Our target was a DUF4347 domain-containing protein from an unclassified Okeania: MKNQDDRLSRSLKLDDRLPKAPGEGMLVAIAPDVEAIPTLEVGVRAGAKVLVLNPQRDSIAQITEAIGKSRISSLHLVSHGVSGSISLGGTVLSLANIQQYRQQLLEWGVSEILIYGCNVATKPEFLQVFHKLTGANIAASTKKVGNPVNGGSWELETVIGEVKSLLAF

The starting binder was this nanobody: QVQLVESGGGLVQAGGSLRLSCAASGSVSRPVKMGWYRQAPGKQRELVAAIGISGTTNYADSVKGRFTISRDNAKNTVYLQMNSLKPGDTAVYYCNLLAMRGSRRVDYWGQGTQVTVSS

In silico complex, binder last:
């Protein structure tokens, strides 16, 4: 008899062999002050869950609730950013406040976090703490993020760990 | 190695109640959440209820208001109180533990316990 873990894994994999959409397992959380949200919602990969954050509620709590409702392996944060912070509407996440969210961040249980926010990676200490608290590998940018027509890019060149997820867009 | 031991399943009349238990034994590095899934014959396994390390609960719409998940952290055990049971709740109920090893998601599953609700 082979390892019991291997046998159980094979049984569960048979259940998982149905065709999957490219965005399955993906949650795209969009800050409410981001431009052209309806266009972004249409442009996410098929199967992805989309959450437009409500600015009148805590943003980390909203993300935590959404992750709990589905099996999410990659979290995609679409936000405005400045060096070392992510503006999520009701919450601006930065080194100054991130420790107060420690238990929620641990609970996320996602493998990867992709941050589509300008200049977030220019303060690598923030990303390192975010990686430590979530356990997730992280992709972010030191540059302007967005439509190339406006001088931006969707590339997330700064990576902590290995990030294998498709971009949300 | 982690083992999940389910108990509390059985045969019950419609309108009745059952309480499922799932105890986790062994060493788990960085547990994230525990929960219950169910699978009826010919159907896909579906989430019933889950509870995270911070106490956040989630329920399938079909069981909200009837089922309650809770956790005893000292015993590393989760419970599913199932009230007002309907024949449509008939399924094998599986305990699940999600843990993280580095950034890798690792699921552990119990062997399942049968719940049968008679009309």
């Amino acid at each position: 008899m082979k390892n019991q873990d291997d046998r159980l894994s094979r049984s569960l994999k048979l259940d998982d062999r149905l065709p999957k959409a490219p965005g399955e397992g993906m949650l795209v959380a969009i800050a409410p002050d981001v431009e052209a949200i309806p266009t972004l919602e249409v442009g996410v990969r098929a199967g992805a869950k989309v959450l437009v954050l409500n600015p009148q509620r805590d943003s980390i709590a909203q993300i935590t609730e959404a992750i709990g409702k589905s099996r999410i392996s990659s979290l995609h944060l679409v936000s405005h950013g400045v060096s070392g912070s992510i503006s999520l509407g009701g919450t601006v996440l930065s080194l100054a406040n991130i420790q107060q969210y420690r238990q929620q961040l641990l609970e996320w249980g996602v493998s990867e976090i992709l941050i589509y926010g300008c200049n977030v990676a220019t303060k690598p200490e923030f990303l390192q703490v975010f990686h430590k608290l979530t356990g997730a590998n992280i992709a972010a940018s030191t540059k302007k993020v967005g439509n190339p027509v406006n001088g931006g890019s969707w590339e997330l060149e700064t990576v902590i760990g290995e990030v294998k997820s498709l971009l949300a867009f | 190695q982690v083992q999940l031991v389910e108990s509390g399943g059985g045969l019950v009349q419609a309108g009745g109640s059952l309480r499922l238990s799932c105890a986790a034994s062994g060493s788990v590095s960085r547990p994230v959440k525990m929960g219950w899934y169910r699978q009826a014959p010919g159907k896909q396994r579906e989430l019933v209820a889950a509870i995270g390390i911070s106490g956040t609960t989630n329920y399938a719409d079909s069981v909200k208001g009837r089922f309650t998940i809770s956790r005893d952290n000292a015993k590393n055990t989760v419970y599913l109180q199932m009230n007002s049971l309907k024949p449509g709740d008939t399924a094998v109920y599986y305990c699940n533990l999600l843990a993280m090893r580095g950034s890798r998601r690792v699921d552990y599953w119990g062997q399942g316990t049968q719940v049968t609700v008679s009309s």

The site spanned helical target residues around G68 and E107, neighbouring loops carrying R71, G109 and S111, and N137 on a strand. Numbering runs sequentially along each chain, without an antibody scheme.

At the outset, the binder's CDR1 lay against target E107 and G109, while CDR2 touched G68 and hydrogen-bonded to E107. CDR3 reached across R71, G109, S111 and N137. Each design was built on the best so far, which I'll call the reference, and compared with it. All structures and outcomes here are model predictions, and experiments might disagree.

## Design 1: S103H

For predicted binding, S103H was harmful. The binder's S103, in CDR3, had nestled against target S111, hydrogen-bonding to it through the backbone and also to N137. Histidine kept both bonds but leaned on N137 instead of S111. Perhaps the ring fitted less comfortably than a small hydroxyl. We kept serine.

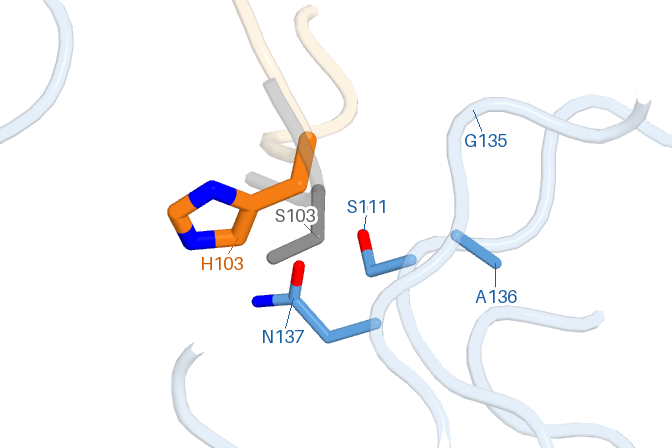
S103H near target S111 and N137, with the old side chain gray, the new one orange and target residues blue. The close-ups each come from a single predicted structure, whose polar contacts are dashed; a bond that most other predictions lack is treated as absent in the text.

## Design 2: V32I and S54N

Next came V32I with S54N, a pair that greatly weakened predicted affinity. The binder's V32, in CDR1, had rested on target E107 and G109, and S54, in CDR2, had hydrogen-bonded to that same glutamate. The variant had no reliable pose, so this design alone could not tell us which mutation mattered. Neither was kept.

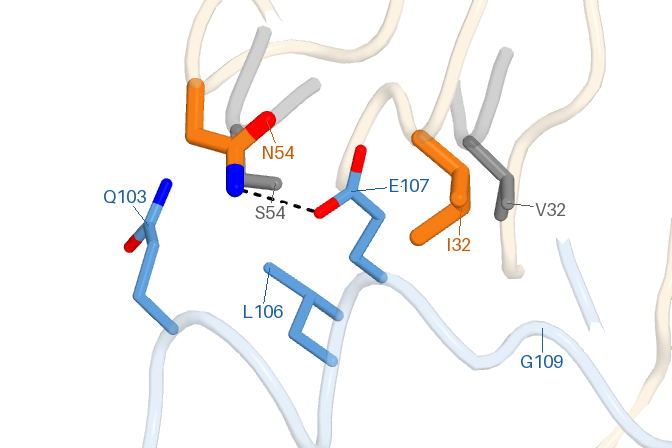
V32I and S54N beside target Q103, L106, E107 and G109.

## Design 3: N58D and S103L

The effect of N58D with S103L was that predicted binding got much weaker. The binder's N58, in CDR2, had touched target G68. Aspartate brought negative charge toward a helix bearing target E65, while leucine removed the hydroxyl near target N137. Either could have hurt, but the model could not place this variant with confidence, and we dropped both.

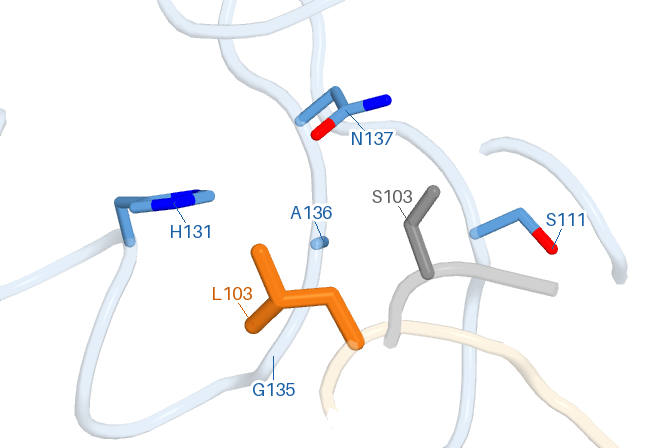
S103L with target S111, H131 and N137.

## Design 4: G52D

What happened to computed binding with G52D was that it fell sharply. The binder's G52, in CDR2, had only grazed target E107, and with aspartate no dependable pose emerged. Adding a side chain may have crowded the spot, and setting one acid beside another could have made matters worse. Glycine stayed.

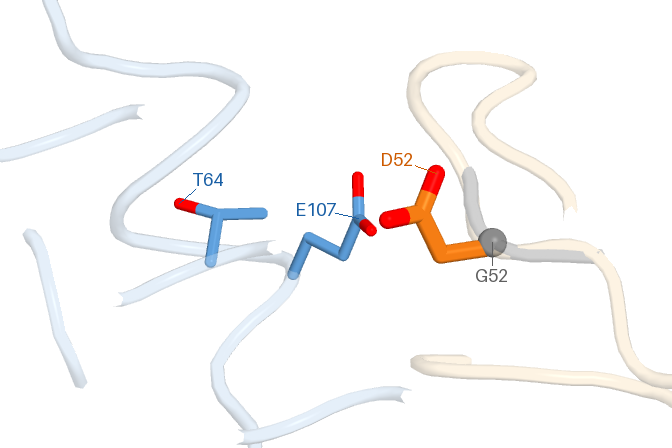
G52D laid onto the earlier design's pose, near target T64 and E107.

## Design 5: S103Y

Put simply, S103Y made the modelled binder stick less tightly. Tyrosine lay against target H131 and N137 and hydrogen-bonded to H131, while binder I53 picked up target L106. But serine's hold on S111 and its bond to N137 were gone. As with histidine, a ring apparently could not replace the small residue's fit, so S103 remained.

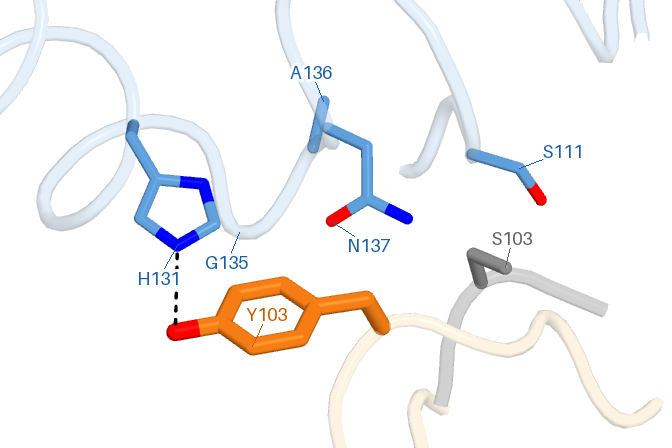
S103Y among target S111, H131 and N137.

## Design 6: V32I

By the model's reckoning, V32I alone was about as good a binder as the reference. Isoleucine covered target E107 and G109 just as valine had, and binder S54 gained a contact with target Q103. We did not keep it, but it suggested that the trouble in design 2 came from S54N or from the combination.

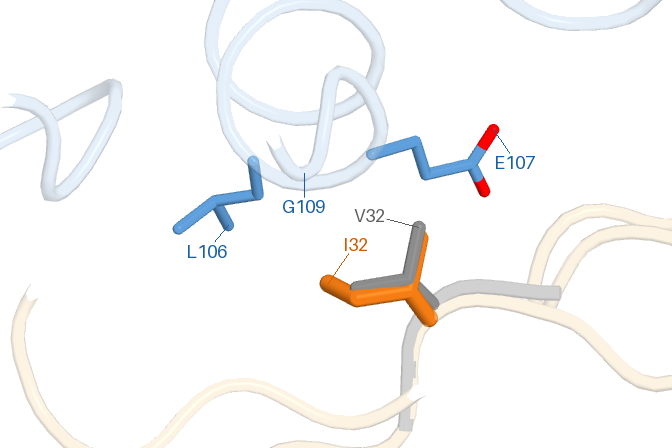
V32I next to target L106, E107 and G109.

## Design 7: R30F

For predicted binding, R30F was very harmful. The binder's R30, in CDR1, had merely brushed target L106, T134 and G135, and phenylalanine found no lasting contact. Binder I53 gained target L106, while V32 lost target G109. These small changes hardly explained so large a drop, though arginine may have helped position the loop. R30 stayed.

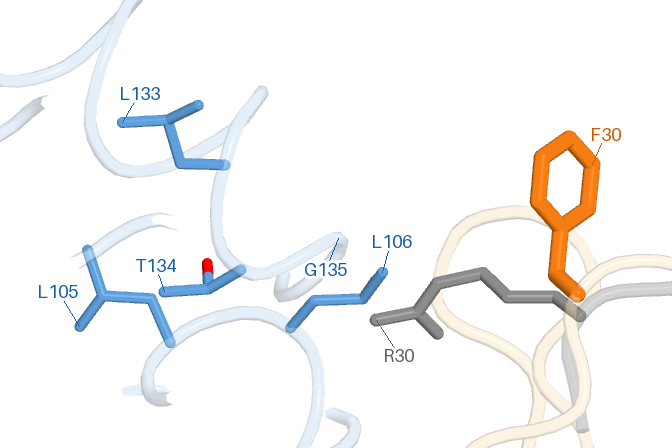
R30F near target L106, T134 and G135.

## Design 8: R30K and G102A

Then came R30K with G102A, which weakened predicted affinity. Like R30, the binder's G102 in CDR3 had been at the fringe, skimming target G135. Neither replacement held a steady contact, and the pose shifted. Binder I53 reached target L106, and S103 stopped resting on target S111 while gaining a bond to the backbone of G135. Even mild substitutions seemed able to disturb the fit, although we could not separate them. Both were discarded.

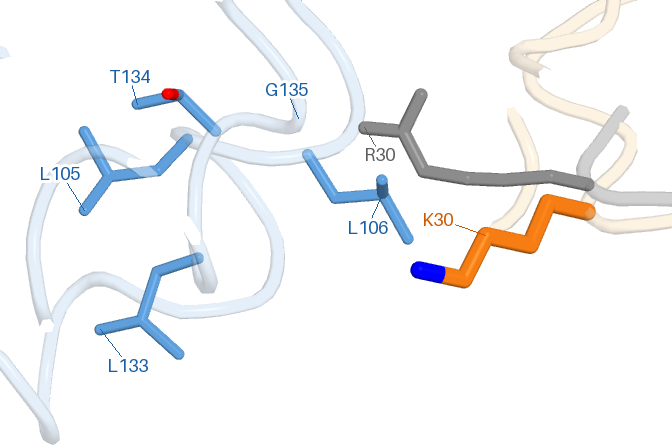
R30K near target L106, T134 and G135.

## Design 9: V32T and N58Y

The effect of V32T with N58Y was that predicted binding got stronger. Where asparagine had touched only target G68, tyrosine lay along E65 and G68 and hydrogen-bonded to E107 and the backbone of T64. Glycine leaves a helix surface exposed, which plausibly suited a flat ring.

Threonine kept target E107 but lost G109. Elsewhere, binder K33 bonded to the backbone of target I67, and I53 met target L106. With credit still undivided, the pair became the new reference.

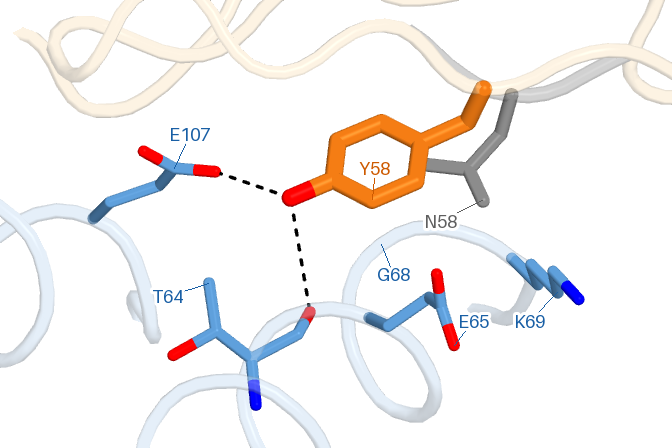
N58Y with target T64, E65, G68 and E107.

## Design 10: M100A and D107I

What happened to computed binding with M100A and D107I was that it plunged. Both sat in CDR3, where M100 had covered target G109 and D107 had formed a salt bridge with target R71. Alanine removed most of a hydrophobic side chain, and isoleucine removed the charge. Either loss might explain why no trustworthy pose remained. The reference stood.

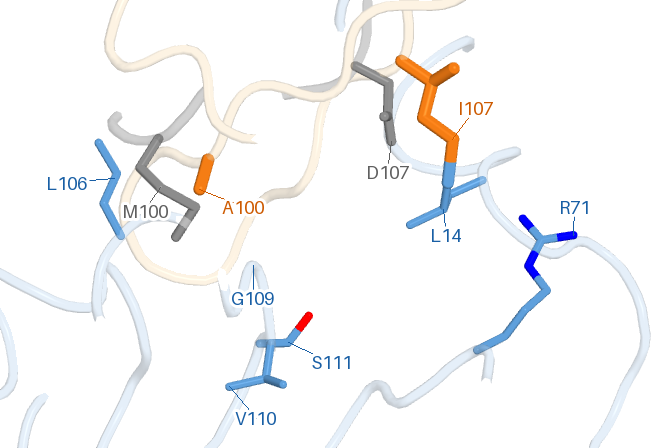
M100A and D107I with target R71, G109 and S111.

## Design 11: Y58R

Put simply, Y58R made the modelled binder stick far less tightly. Arginine might have seemed a natural partner for target E65 and E107, yet the model found no convincing pose. Tyrosine's flat ring and hydroxyl presumably offered a fit that a flexible, charged chain could not. We kept Y58.

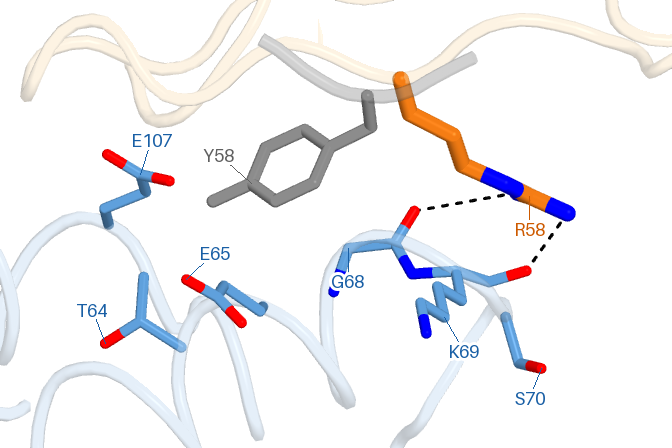
Y58R among target T64, E65, G68, K69 and E107.

## Design 12: R105W

By the model's reckoning, the R105W variant bound about as well as the reference. The binder's R105, in CDR3, had touched target S73 and G109 and bonded to the G109 backbone, despite sitting near the like charge of R71. Tryptophan settled on target G109 and V110, bonding to the backbones of V110 and T134.

The pose shifted, and binder L98 replaced M100 on target G109. Binder I53 lost target L106, and Y58 lost its bond to target E107. Gains and losses apparently cancelled, and R105 stayed.

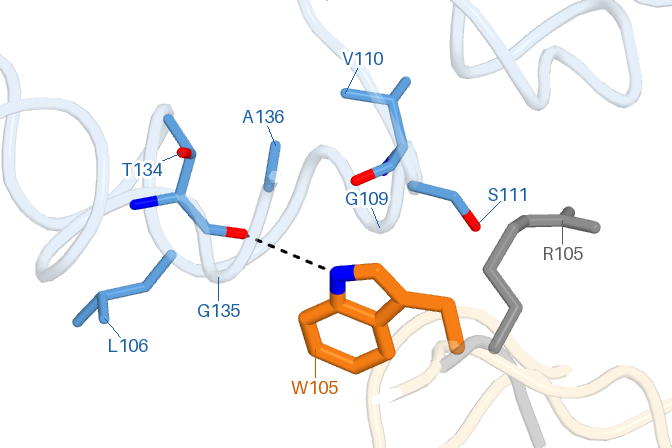
R105W with target G109, V110 and T134.

## Design 13: T32V

For predicted binding, T32V was beneficial. Restoring valine recovered the contact with target G109 alongside E107, suggesting that a nonpolar side chain suited this patch. Binder S54 gained target Q103, although I53 lost L106 and Y58 lost its bond to target E107.

This became the reference. It differed from the start only by N58Y, so we could now credit tyrosine with the gain in design 9.

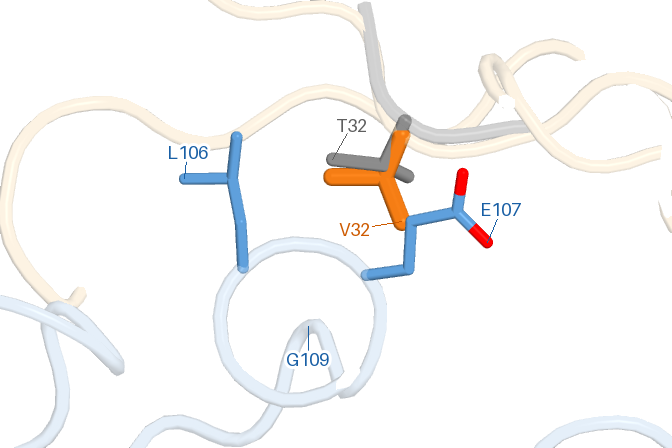
T32V near target L106, E107 and G109, with the old binder laid onto the new pose.

## Design 14: R105Y

We turned to R105Y, which severely weakened predicted affinity. In this reference, arginine had bonded to the backbones of target I72 and G109 and rested on S73. Tyrosine gave no credible pose. Since tryptophan had been tolerated on the previous reference, neither lost charge nor aromatic bulk was a sufficient explanation, and the contacts left the difference unresolved. Arginine remained.

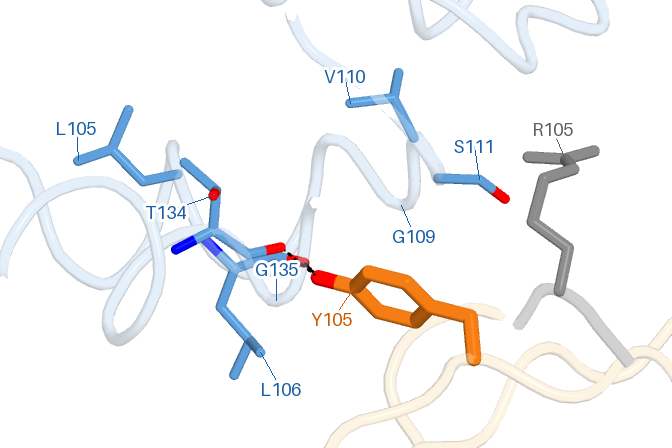
R105Y near target G109, V110 and T134.

## Design 15: S54F and D107E

The effect of S54F with D107E was that modelled binding got stronger. Phenylalanine gave up serine's side-chain bond to target E107 but kept the backbone bond, and spread across target Q103, L106 and E107. Covering that partly hydrophobic surface may have paid for the loss.

The binder's new E107 preserved the salt bridge to target R71, and binder R105 no longer sat close to that positive charge. Y58 regained its bond to target E107, while I53 stopped pressing against that residue. Either mutation could have helped, and both entered the reference.

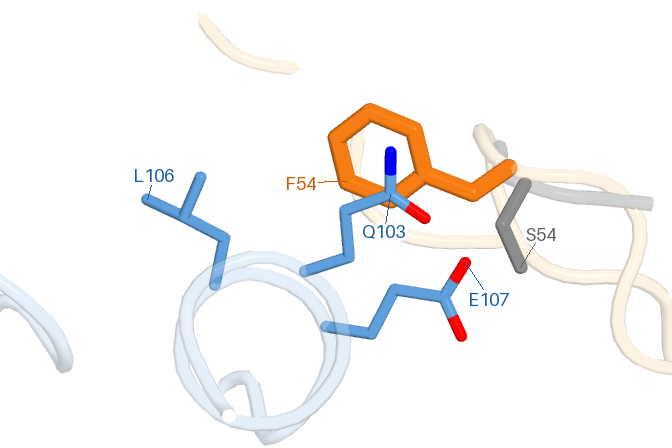
S54F with target Q103, L106 and E107.

## Design 16: G52F and G102N

What happened to computed binding with G52F and G102N was that it dropped steeply. Phenylalanine added contact with target G68 and E107, while asparagine, like glycine, only skimmed target G135. Binder S103 gained a bond to the G135 backbone, but K33 lost its bond to target I67, and Y58 its bond to target E107. Crowding at position 52 would fit this result and G52D, though G102N may have contributed. Neither was kept.

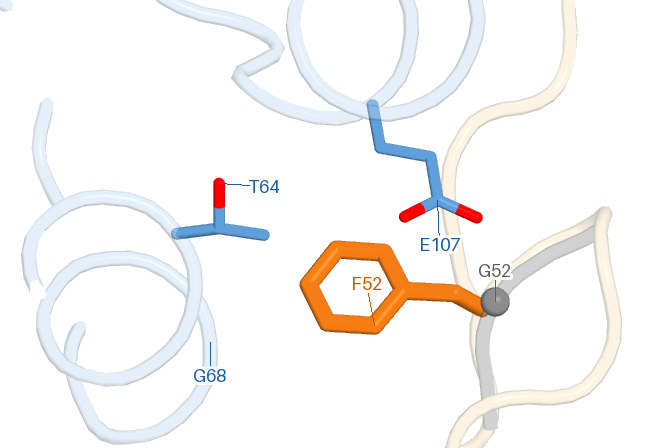
G52F near target T64, G68 and E107.

## What the predictions favored

The best overall was design 15, carrying S54F, N58Y and D107E, with a confidently modelled interface and far better predicted binding than the start: QVQLVESGGGLVQAGGSLRLSCAASGSVSRPVKMGWYRQAPGKQRELVAAIGIFGTTYYADSVKGRFTISRDNAKNTVYLQMNSLKPGDTAVYYCNLLAMRGSRRVEYWGQGTQVTVSS

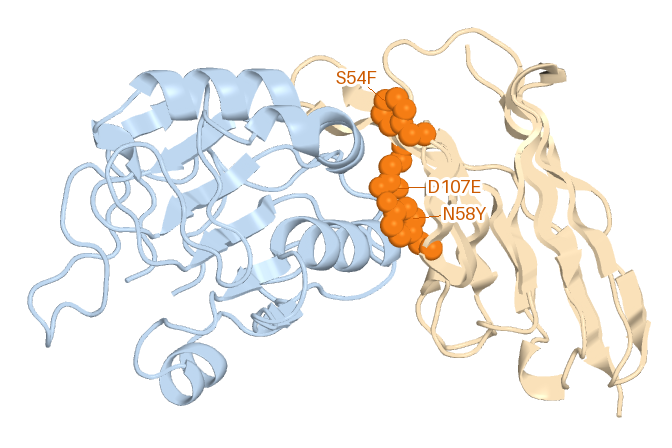
The whole final complex, with the target pale blue, the binder pale orange and side chains that differ from the start as orange spheres.

So what did this target want? The predictions favored tyrosine at binder position 58, lying over target E65 and G68, and valine or isoleucine at 32, against target E107 and G109. They favored phenylalanine at 54 over target Q103 and L106, together with glutamate at 107 facing target R71, a pair tested only jointly.

In CDR3, they favored a small serine at 103 for target S111 and N137, with M100 and R105 along the G109 loop. Binder K33 bonded to the target backbone around G68, and the framework added Y37 and W109 against target R71 and a salt bridge from D61 to target K69.

The predictions argued against rings at 103, arginine at 58, tyrosine at 105, and removing M100 and the acid at 107 together. They also favored leaving binder R30, G52 and G102 alone: these scarcely touched the target, yet every design that changed one of them fared worse.